Interviewer: How does the starting design, a 66-residue minibinder, sit on its target, a bacterial cupin domain protein?

Target: MFGRAEKSVKLPTFTGNAFVNDILDFPNSAKAPNLHYVVFEPGVINNWHVHEGGQILIATAGVGFHQMEGEEVQVLRPGDVAICPPGKKHWHGGSRSSRFAHIAANVLLEKNGVQWLDPVLDKVRESAENRTLKPKSERK

Starting design: SLDPYGFYRARVRFRLVDKNDPSKVYTYEFELEYDEGVDLKDIIRKIFALLDNEGYYLESIEVEEI

Modelled complex:
């Protein structure tokens, strides 16, 4: 119970159910990371958004996606890292083939604002799904 | 605790020590799911190595598969 991702994410900017556990939440006077463990149900993704303080994602289970504005979709498999700098637009979530779980860290503790933007276009999502069907050596 | 066709679960415990006061130690514990072959200690070390953490250092990581 304690330490599990059981708190539902209830935002219209997610396409379905996701769950979070706030692993580490230091006092605001501390220069230490906030850590979150997040689980997406199969096929759940979020809208484009900006983290004021940036975000690091490390996948632990399943297959997911991360994309920064102006860049190609990155397929995330367990152990893979995605780093989104402060102020950069991105989206992420799980493939339809599996649940997707990751740890997230906010680099800048005192900058924890989030600006939610538009939904991910269907064709962008389908292109991301197609990338999960190719062997790593063929993805470019 | 093992499902050969599913994800594994683990309880992770790690300790942070205040760089300015070594008597201040913080212990955190959580459970997560992971795929076979994932090195959870490596993941936690990777997170802390990527953070510009001026206040604490990671003293230890314990992982218990459940």
């Amino acid at each position: 119970m304690f330490g599990r991702a059981e708190k539902s994410v209830k935002l219209p900017t997610f396409t379905g159910n996701a769950f979070v556990n706030d692993i580490l939440d230091f006092p605001n006077s501390a220069k230490a990371p906030n850590l979150h463990y997040v689980v997406f149900e199969p096929g759940v993704i979020n809208n484009w958004h900006v983290h004021e303080g940036g975000q690091i994602l490390i996948a632990t289970a399943g297959v997911g996606f991360h994309q920064m504005e102006g860049e190609e979709v990155q397929v995330l498999r367990p152990g893979d890292v995605a780093i989104c700098p402060p102020g950069k637009k991105h989206w992420h979530g799980g493939s339809r083939s599996s649940r997707f779980a990751h740890i997230a860290a906010n680099v800048l503790l005192e900058k924890n604002g989030v600006q939610w933007l538009d939904p991910v276009l269907d064709k962008v999502r389908e292109s991301a799904e197609n990338r999960t069907l190719k062997p790593k050596s063929e993805r470019k | 605790s093992l499902d050969p066709y599913g994800f594994y679960r683990a309880r992770v415990r790690f300790r942070l020590v205040d760089k300015n006061d070594p008597s201040k130690v913080y212990t955190y514990e959580f459970e997560l799911e992971y795929d076979e072959g994932v090195d959870l200690k490596d993941i936690i070390r990777k997170i802390f190595a990527l953070l510009d953490n001026e206040g604490y250092y990671l003293e230890s990581i314990e992982v218990e598969e459940i």

Designer: Its second strand and the following loop form backbone hydrogen bonds with target Tyr37 and Thr60. Its helix covers a hydrophobic patch including target Leu35, Ile56, Ile58 and Ile103, while binder Phe7 rests against target Ala61, Gly62 and Arg99. All structures and binding outcomes here are computational estimates, and none has been measured.

Interviewer: Each step is compared with the parent, the best design so far. What does E33Y/D35S do?

Designer: Predicted affinity increases, making this the parent. On the second strand, Tyr33 trades a salt bridge with target Arg99 for contact with target Val39. In the loop, Ser35 keeps the hydrogen bonds to target Thr60 and Gly62. Binder Tyr5 also gains contact with target Pro42, Ser98 and Arg99. Neither swap can be credited alone.

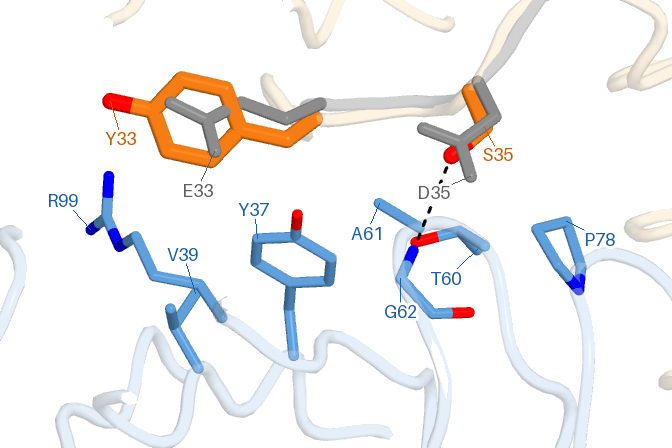
E33Y/D35S near target Val39, Thr60 and Arg99, with old side chains gray, new ones orange and target residues blue. Each close-up shows one of several predicted models, with close polar atoms joined by dashes; some don't hold up in repeat predictions, and the text doesn't count them.

Interviewer: What about L16M/E29I/Y34W?

Designer: It is predicted to be very damaging. In the parent, these strand positions touch target Phe26, Phe2 and Thr60, respectively. The variant cannot be placed reliably, so its contacts offer no explanation.

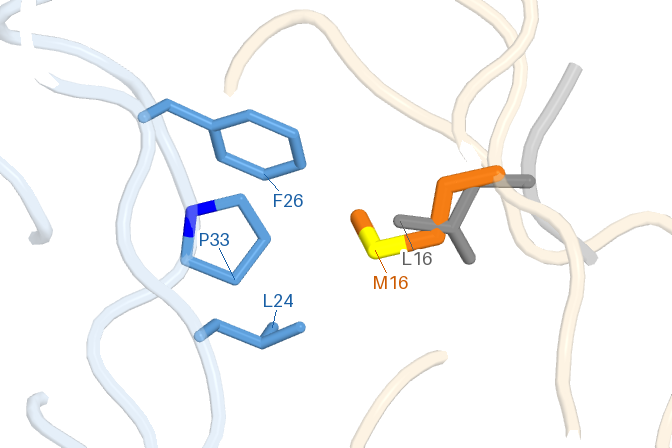
L16M beside target Leu24, Phe26 and Pro33.

Interviewer: And Y33E/E59D?

Designer: That is superior by the score and becomes the parent. Glu33 gives up target Val39 and restores the salt bridge to target Arg99. Position 59, on the third strand, has no lasting target contact either way, so the charge pair is the likelier cause, though it isn't isolated.

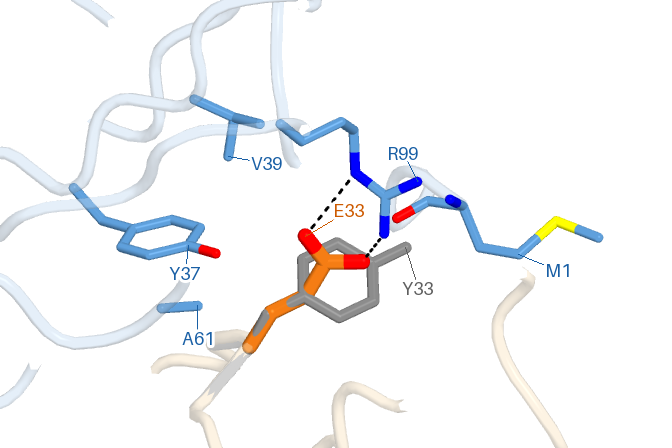
Y33E with target Tyr37, Val39 and Arg99.

Interviewer: How does Y8R/F14Y fare?

Designer: Predicted affinity decreases. Both lie on the first strand, where position 8 makes no consistent contact before or after. Tyr14 stays against target Ile23 and adds a hydrogen bond to its backbone, so the contacts don't explain the decline.

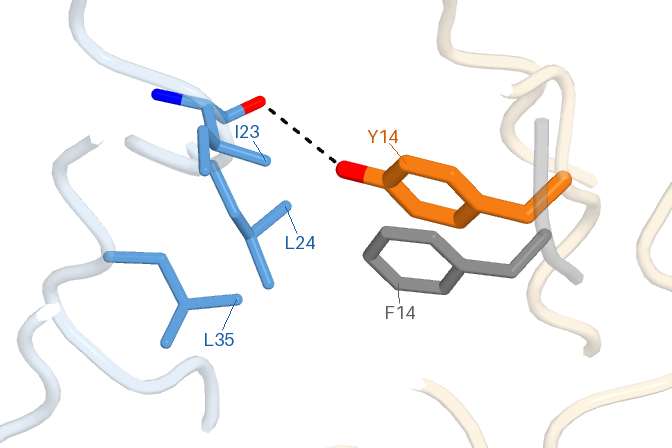
F14Y beside target Ile23, Leu24 and Leu35.

Interviewer: What happens with E31R/S35I/K46R?

Designer: The result is far inferior by the score. Strand position 31 still only grazes the target. Ile35 touches target Ala61 but, lacking a hydroxyl, loses the hydrogen bond to target Gly62. On the helix, Arg46 leaves target Ile58 to bond with the backbone of target Gly79. Either loss could matter.

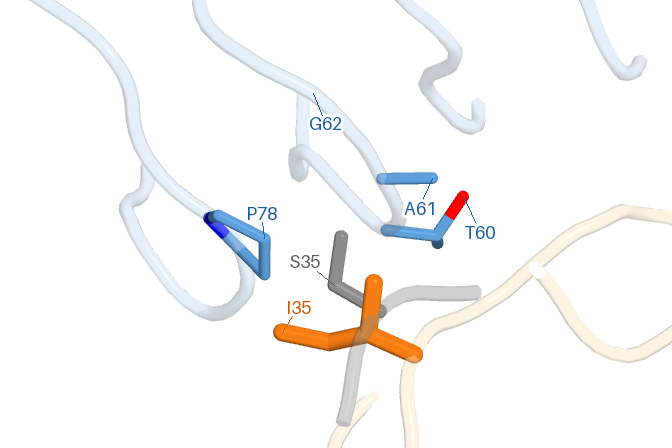
S35I among target Thr60, Ala61, Gly62 and Pro78.

Interviewer: And Y28R/L50E?

Designer: This pair is predicted to be damaging. On the second strand, Arg28 keeps target Leu24 but loses target Phe26. On the helix, Leu50 lies against target Ile56, whereas Glu50 merely brushes target Ile83. Charges probably suit these nonpolar surfaces poorly.

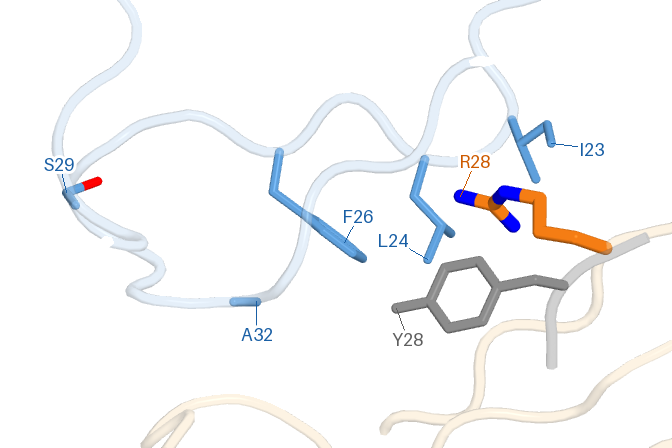
Y28R near target Leu24 and Phe26.

Interviewer: What does Y5I/F7Y give?

Designer: It is inferior by the score. In the binder's opening loop, Tyr7 keeps the ring's contacts and adds a hydrogen bond to the backbone of target Arg99. But Ile5 loses target Ser98 and Arg99, and binder Asp3 loses its salt bridge to that arginine, which may outweigh the new bond.

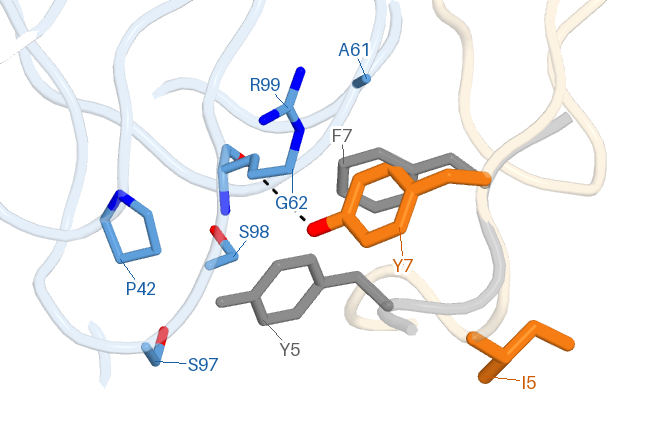
Y5I/F7Y with target Ala61, Gly62, Ser98 and Arg99.

Interviewer: How about F14E/Y28D/E33R?

Designer: Predicted affinity decreases sharply, and the binder shifts. Glu14 loses target Ile23, while Asp28 loses target Phe26 but pairs with target Arg4. Arg33 keeps its backbone bonds yet cannot form a salt bridge with target Arg99. The new charge pair seems a poor exchange for two rings and the old one.

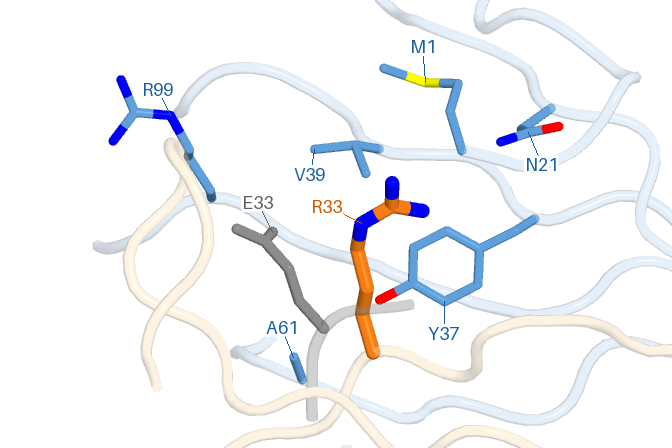
E33R near target Tyr37, Val39 and Arg99.

Interviewer: And Y5D/L32K?

Designer: That step is predicted to be severely damaging. Asp5 loses target Ser98 and Arg99. Leu32, on the second strand, sits against target Tyr37 and Thr60, but Lys32 meets target Asp22 and Ile23 in a different binding arrangement. The cost of burying a charge may drive that move.

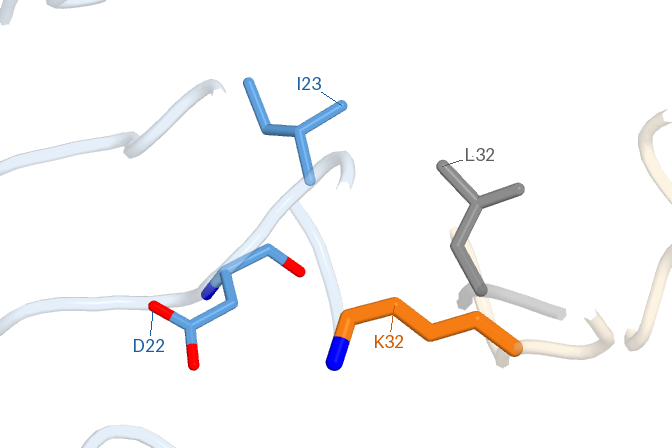
L32K near target Asp22 and Ile23, with the old binder overlaid on the new pose.

Interviewer: What comes of F7L/F30W/K46V?

Designer: It is far inferior by the score, with no dependable placement. In the parent, Phe7 meets the pocket around target Gly62, strand residue Phe30 touches target Ile23 and Ile103, and Lys46 leans on target Ile58. All three replacements are hydrophobic, so shape may be the problem.

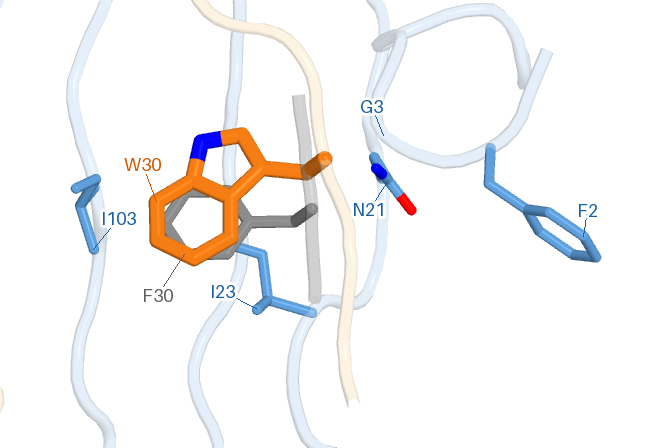
F30W beside target Asn21, Ile23 and Ile103.

Interviewer: What about F14Y/Y28F/E33D?

Designer: Predicted affinity decreases greatly. The swapped residues keep their partners, including the salt bridge from position 33. However, binder Asp3 and Tyr5 lose target Arg99, and binder Lys46 loses target Ile58. The shorter aspartate might reposition the arginine, but that is conjecture.

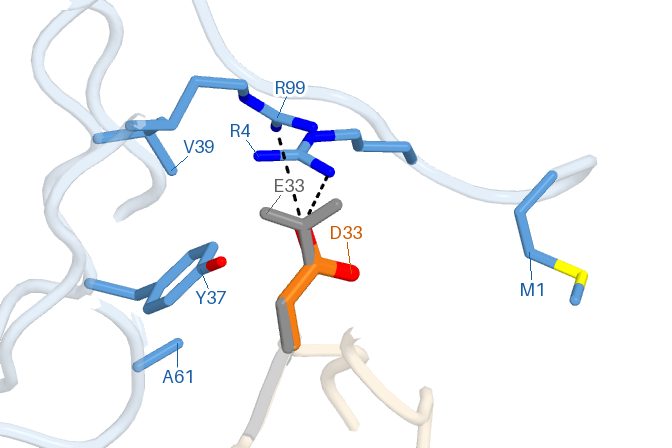
E33D with target Arg4, Tyr37 and Arg99.

Interviewer: And F7Q/E33Q/Y56L?

Designer: The combination is predicted to be very damaging. Gln7 loses the ring's contacts, and neutral Gln33 keeps its backbone bonds without the salt bridge. Leu56, on the third strand, sits more firmly against target Ala32, apparently too little compensation for the losses around target Arg99.

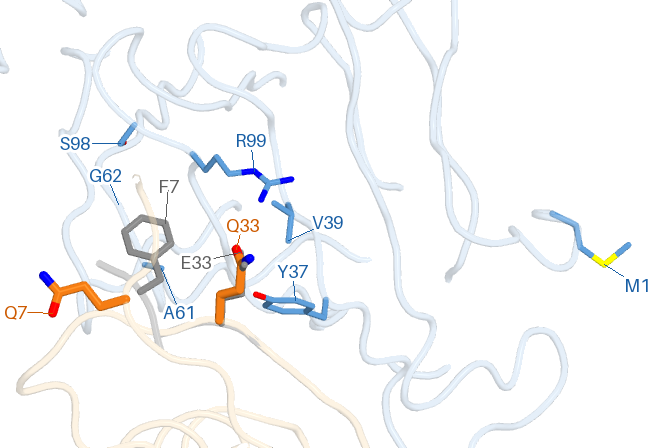
F7Q/E33Q near target Tyr37, Ala61, Gly62 and Arg99.

Interviewer: How does F7D/L50M compare?

Designer: By the score, it is far inferior. Met50 still reaches target Ile56, but Asp7 only skims target Ala61 and Arg99. Binder Ser35 loses its bond to target Gly62, and helix contacts slip too. A small acid seems unable to replace the ring, even beside an arginine.

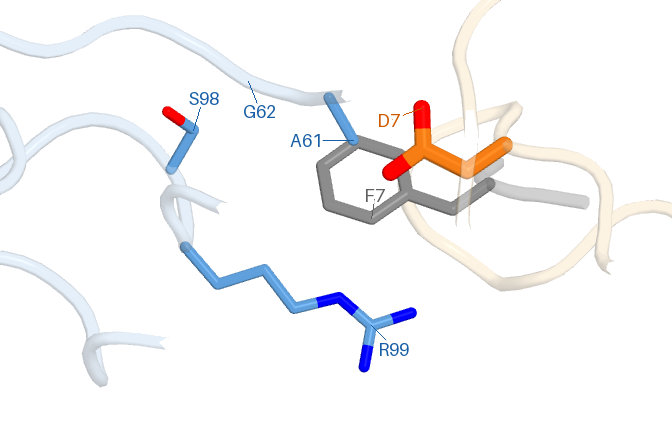
F7D with target Ala61, Gly62, Ser98 and Arg99.

Interviewer: What does T27D/I47M/L51M do?

Designer: It is predicted to be advantageous and becomes the parent. On the helix, Met47 keeps target Leu35, Ile58 and Ile103 and adds target Ile56, Ala104 and Ala105. Just beyond, Met51 retains target Pro33 and Ala105, while strand position 27 stays out of the interface. Binder Ile43 and Leu50 gain target Ile103 and Ile83, respectively. Long, flexible Met47 plausibly fills the patch better, though the swaps share the credit.

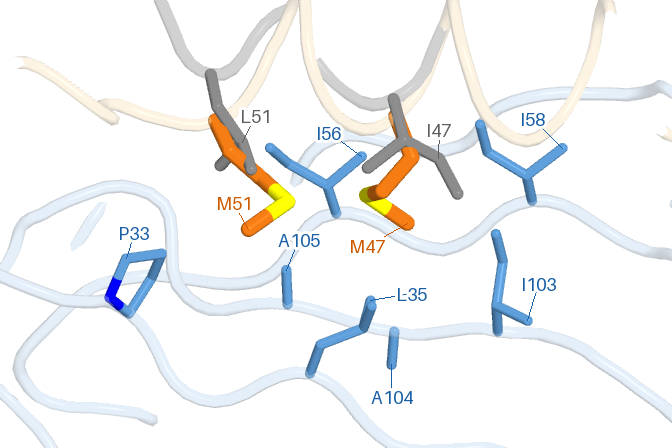
I47M/L51M against target Pro33, Leu35, Ile56, Ile58, Ile103 and Ala105.

Interviewer: And F7L/M47K on that parent?

Designer: Predicted affinity decreases steeply, and no trustworthy pose emerges. The swaps remove the loop's Phe7 ring and put a charge where Met47 meets the hydrophobic patch. Either could be responsible.

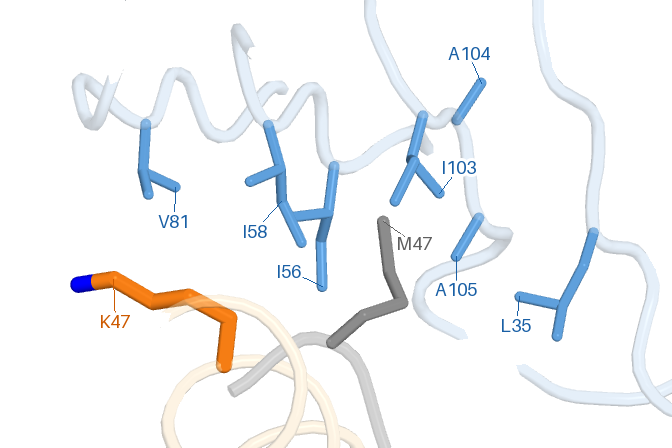
M47K among target Leu35, Ile56, Ile58 and Ile103.

Interviewer: What about E31G/S35I?

Designer: That is far inferior by the score. Ile35 again loses the hydrogen bond to target Gly62, and binder Tyr5 and Phe7 shed contacts. Gly31 makes only glancing contact and may loosen its strand, so isoleucine cannot take all the blame.

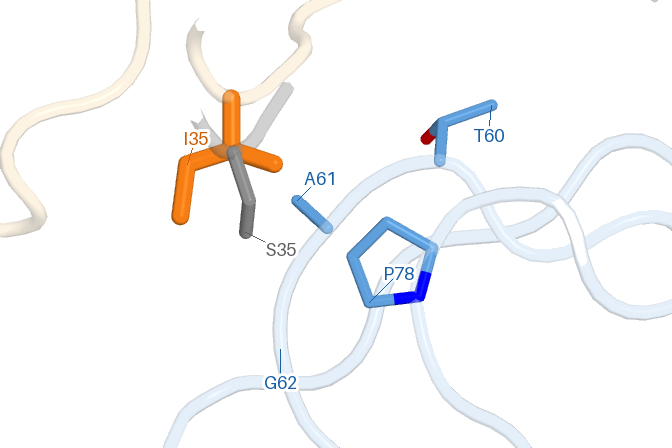
S35I beside target Thr60, Ala61, Gly62 and Pro78.

Interviewer: How does K46R/M47S turn out?

Designer: It is predicted to be strongly damaging. Arg46 again trades target Ile58 for the backbone of target Gly79. Small, polar Ser47 hardly reaches target Leu35, Ile58 and Ile103, probably leaving the patch underfilled.

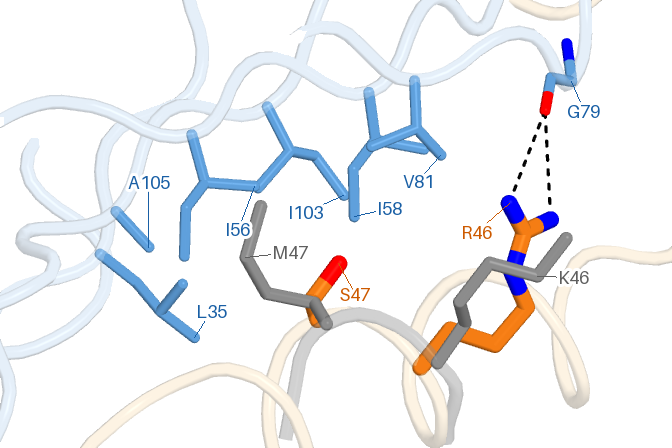
K46R/M47S near target Leu35, Ile58, Gly79 and Ile103.

Interviewer: And R9Y/L50D?

Designer: Predicted affinity decreases markedly. Tyr9, on the first strand, still touches target Arg4 and removes a pairing of like charges. Asp50 remains against target Ile56 and Ile83, where stripping water from a carboxylate is likely costly. Binder Phe14 also loses target Ile23.

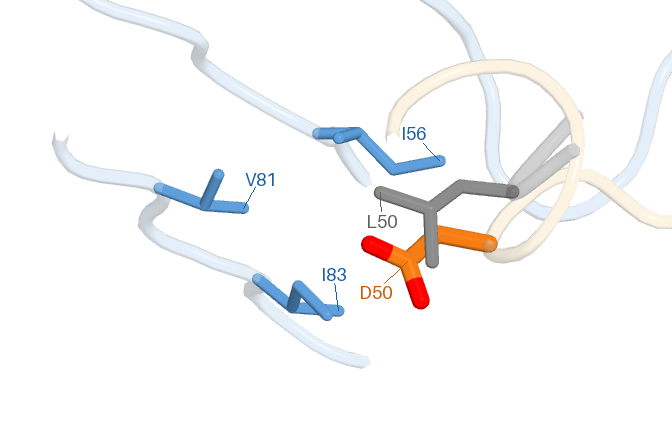
L50D beside target Ile56, Val81 and Ile83.

Interviewer: Which design is best overall?

Designer: The one carrying T27D/D35S/I47M/L51M/E59D, with Glu33 restored. It is far superior to the start by the score, and its interface is confidently predicted.

Final design: SLDPYGFYRARVRFRLVDKNDPSKVYDYEFELEYSEGVDLKDIIRKMFALMDNEGYYLDSIEVEEI

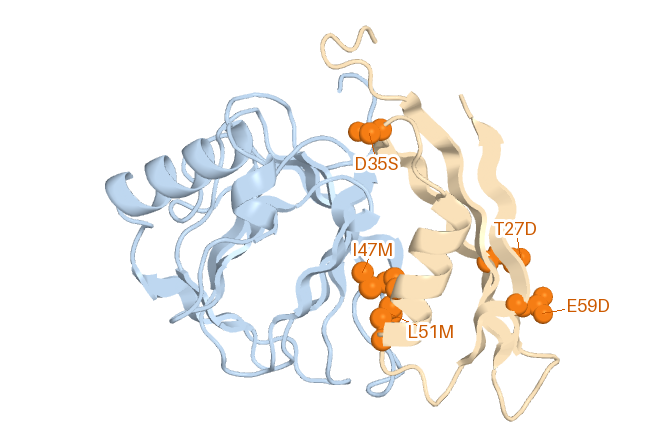
The final complex, with the target pale blue, the binder pale orange and side chains that differ from the start as orange spheres.

Interviewer: What does this target want from a binder?

Designer: The swaps come in groups, so preferences at single positions are inferences. The predictions favor backbone bonds from binder positions 33 and 35 to target Tyr37 and Thr60, with glutamate at 33 pairing with target Arg99 and a small polar residue, such as serine, at 35 bonding to target Gly62. Around that arginine they also favor binder Asp3, Tyr5 and Phe7.

Over the hydrophobic patch, they favor nonpolar binder residues: flexible Met47, with Leu50 and Met51. On the strands, they favor keeping Leu32 against target Tyr37, and the rings of Phe14, Tyr28 and Phe30 over target Ile23, Leu24 and Phe26. They disfavor charges at these nonpolar positions, replacing Phe7, and giving up close hydrophobic contact for an extra hydrogen bond or salt bridge.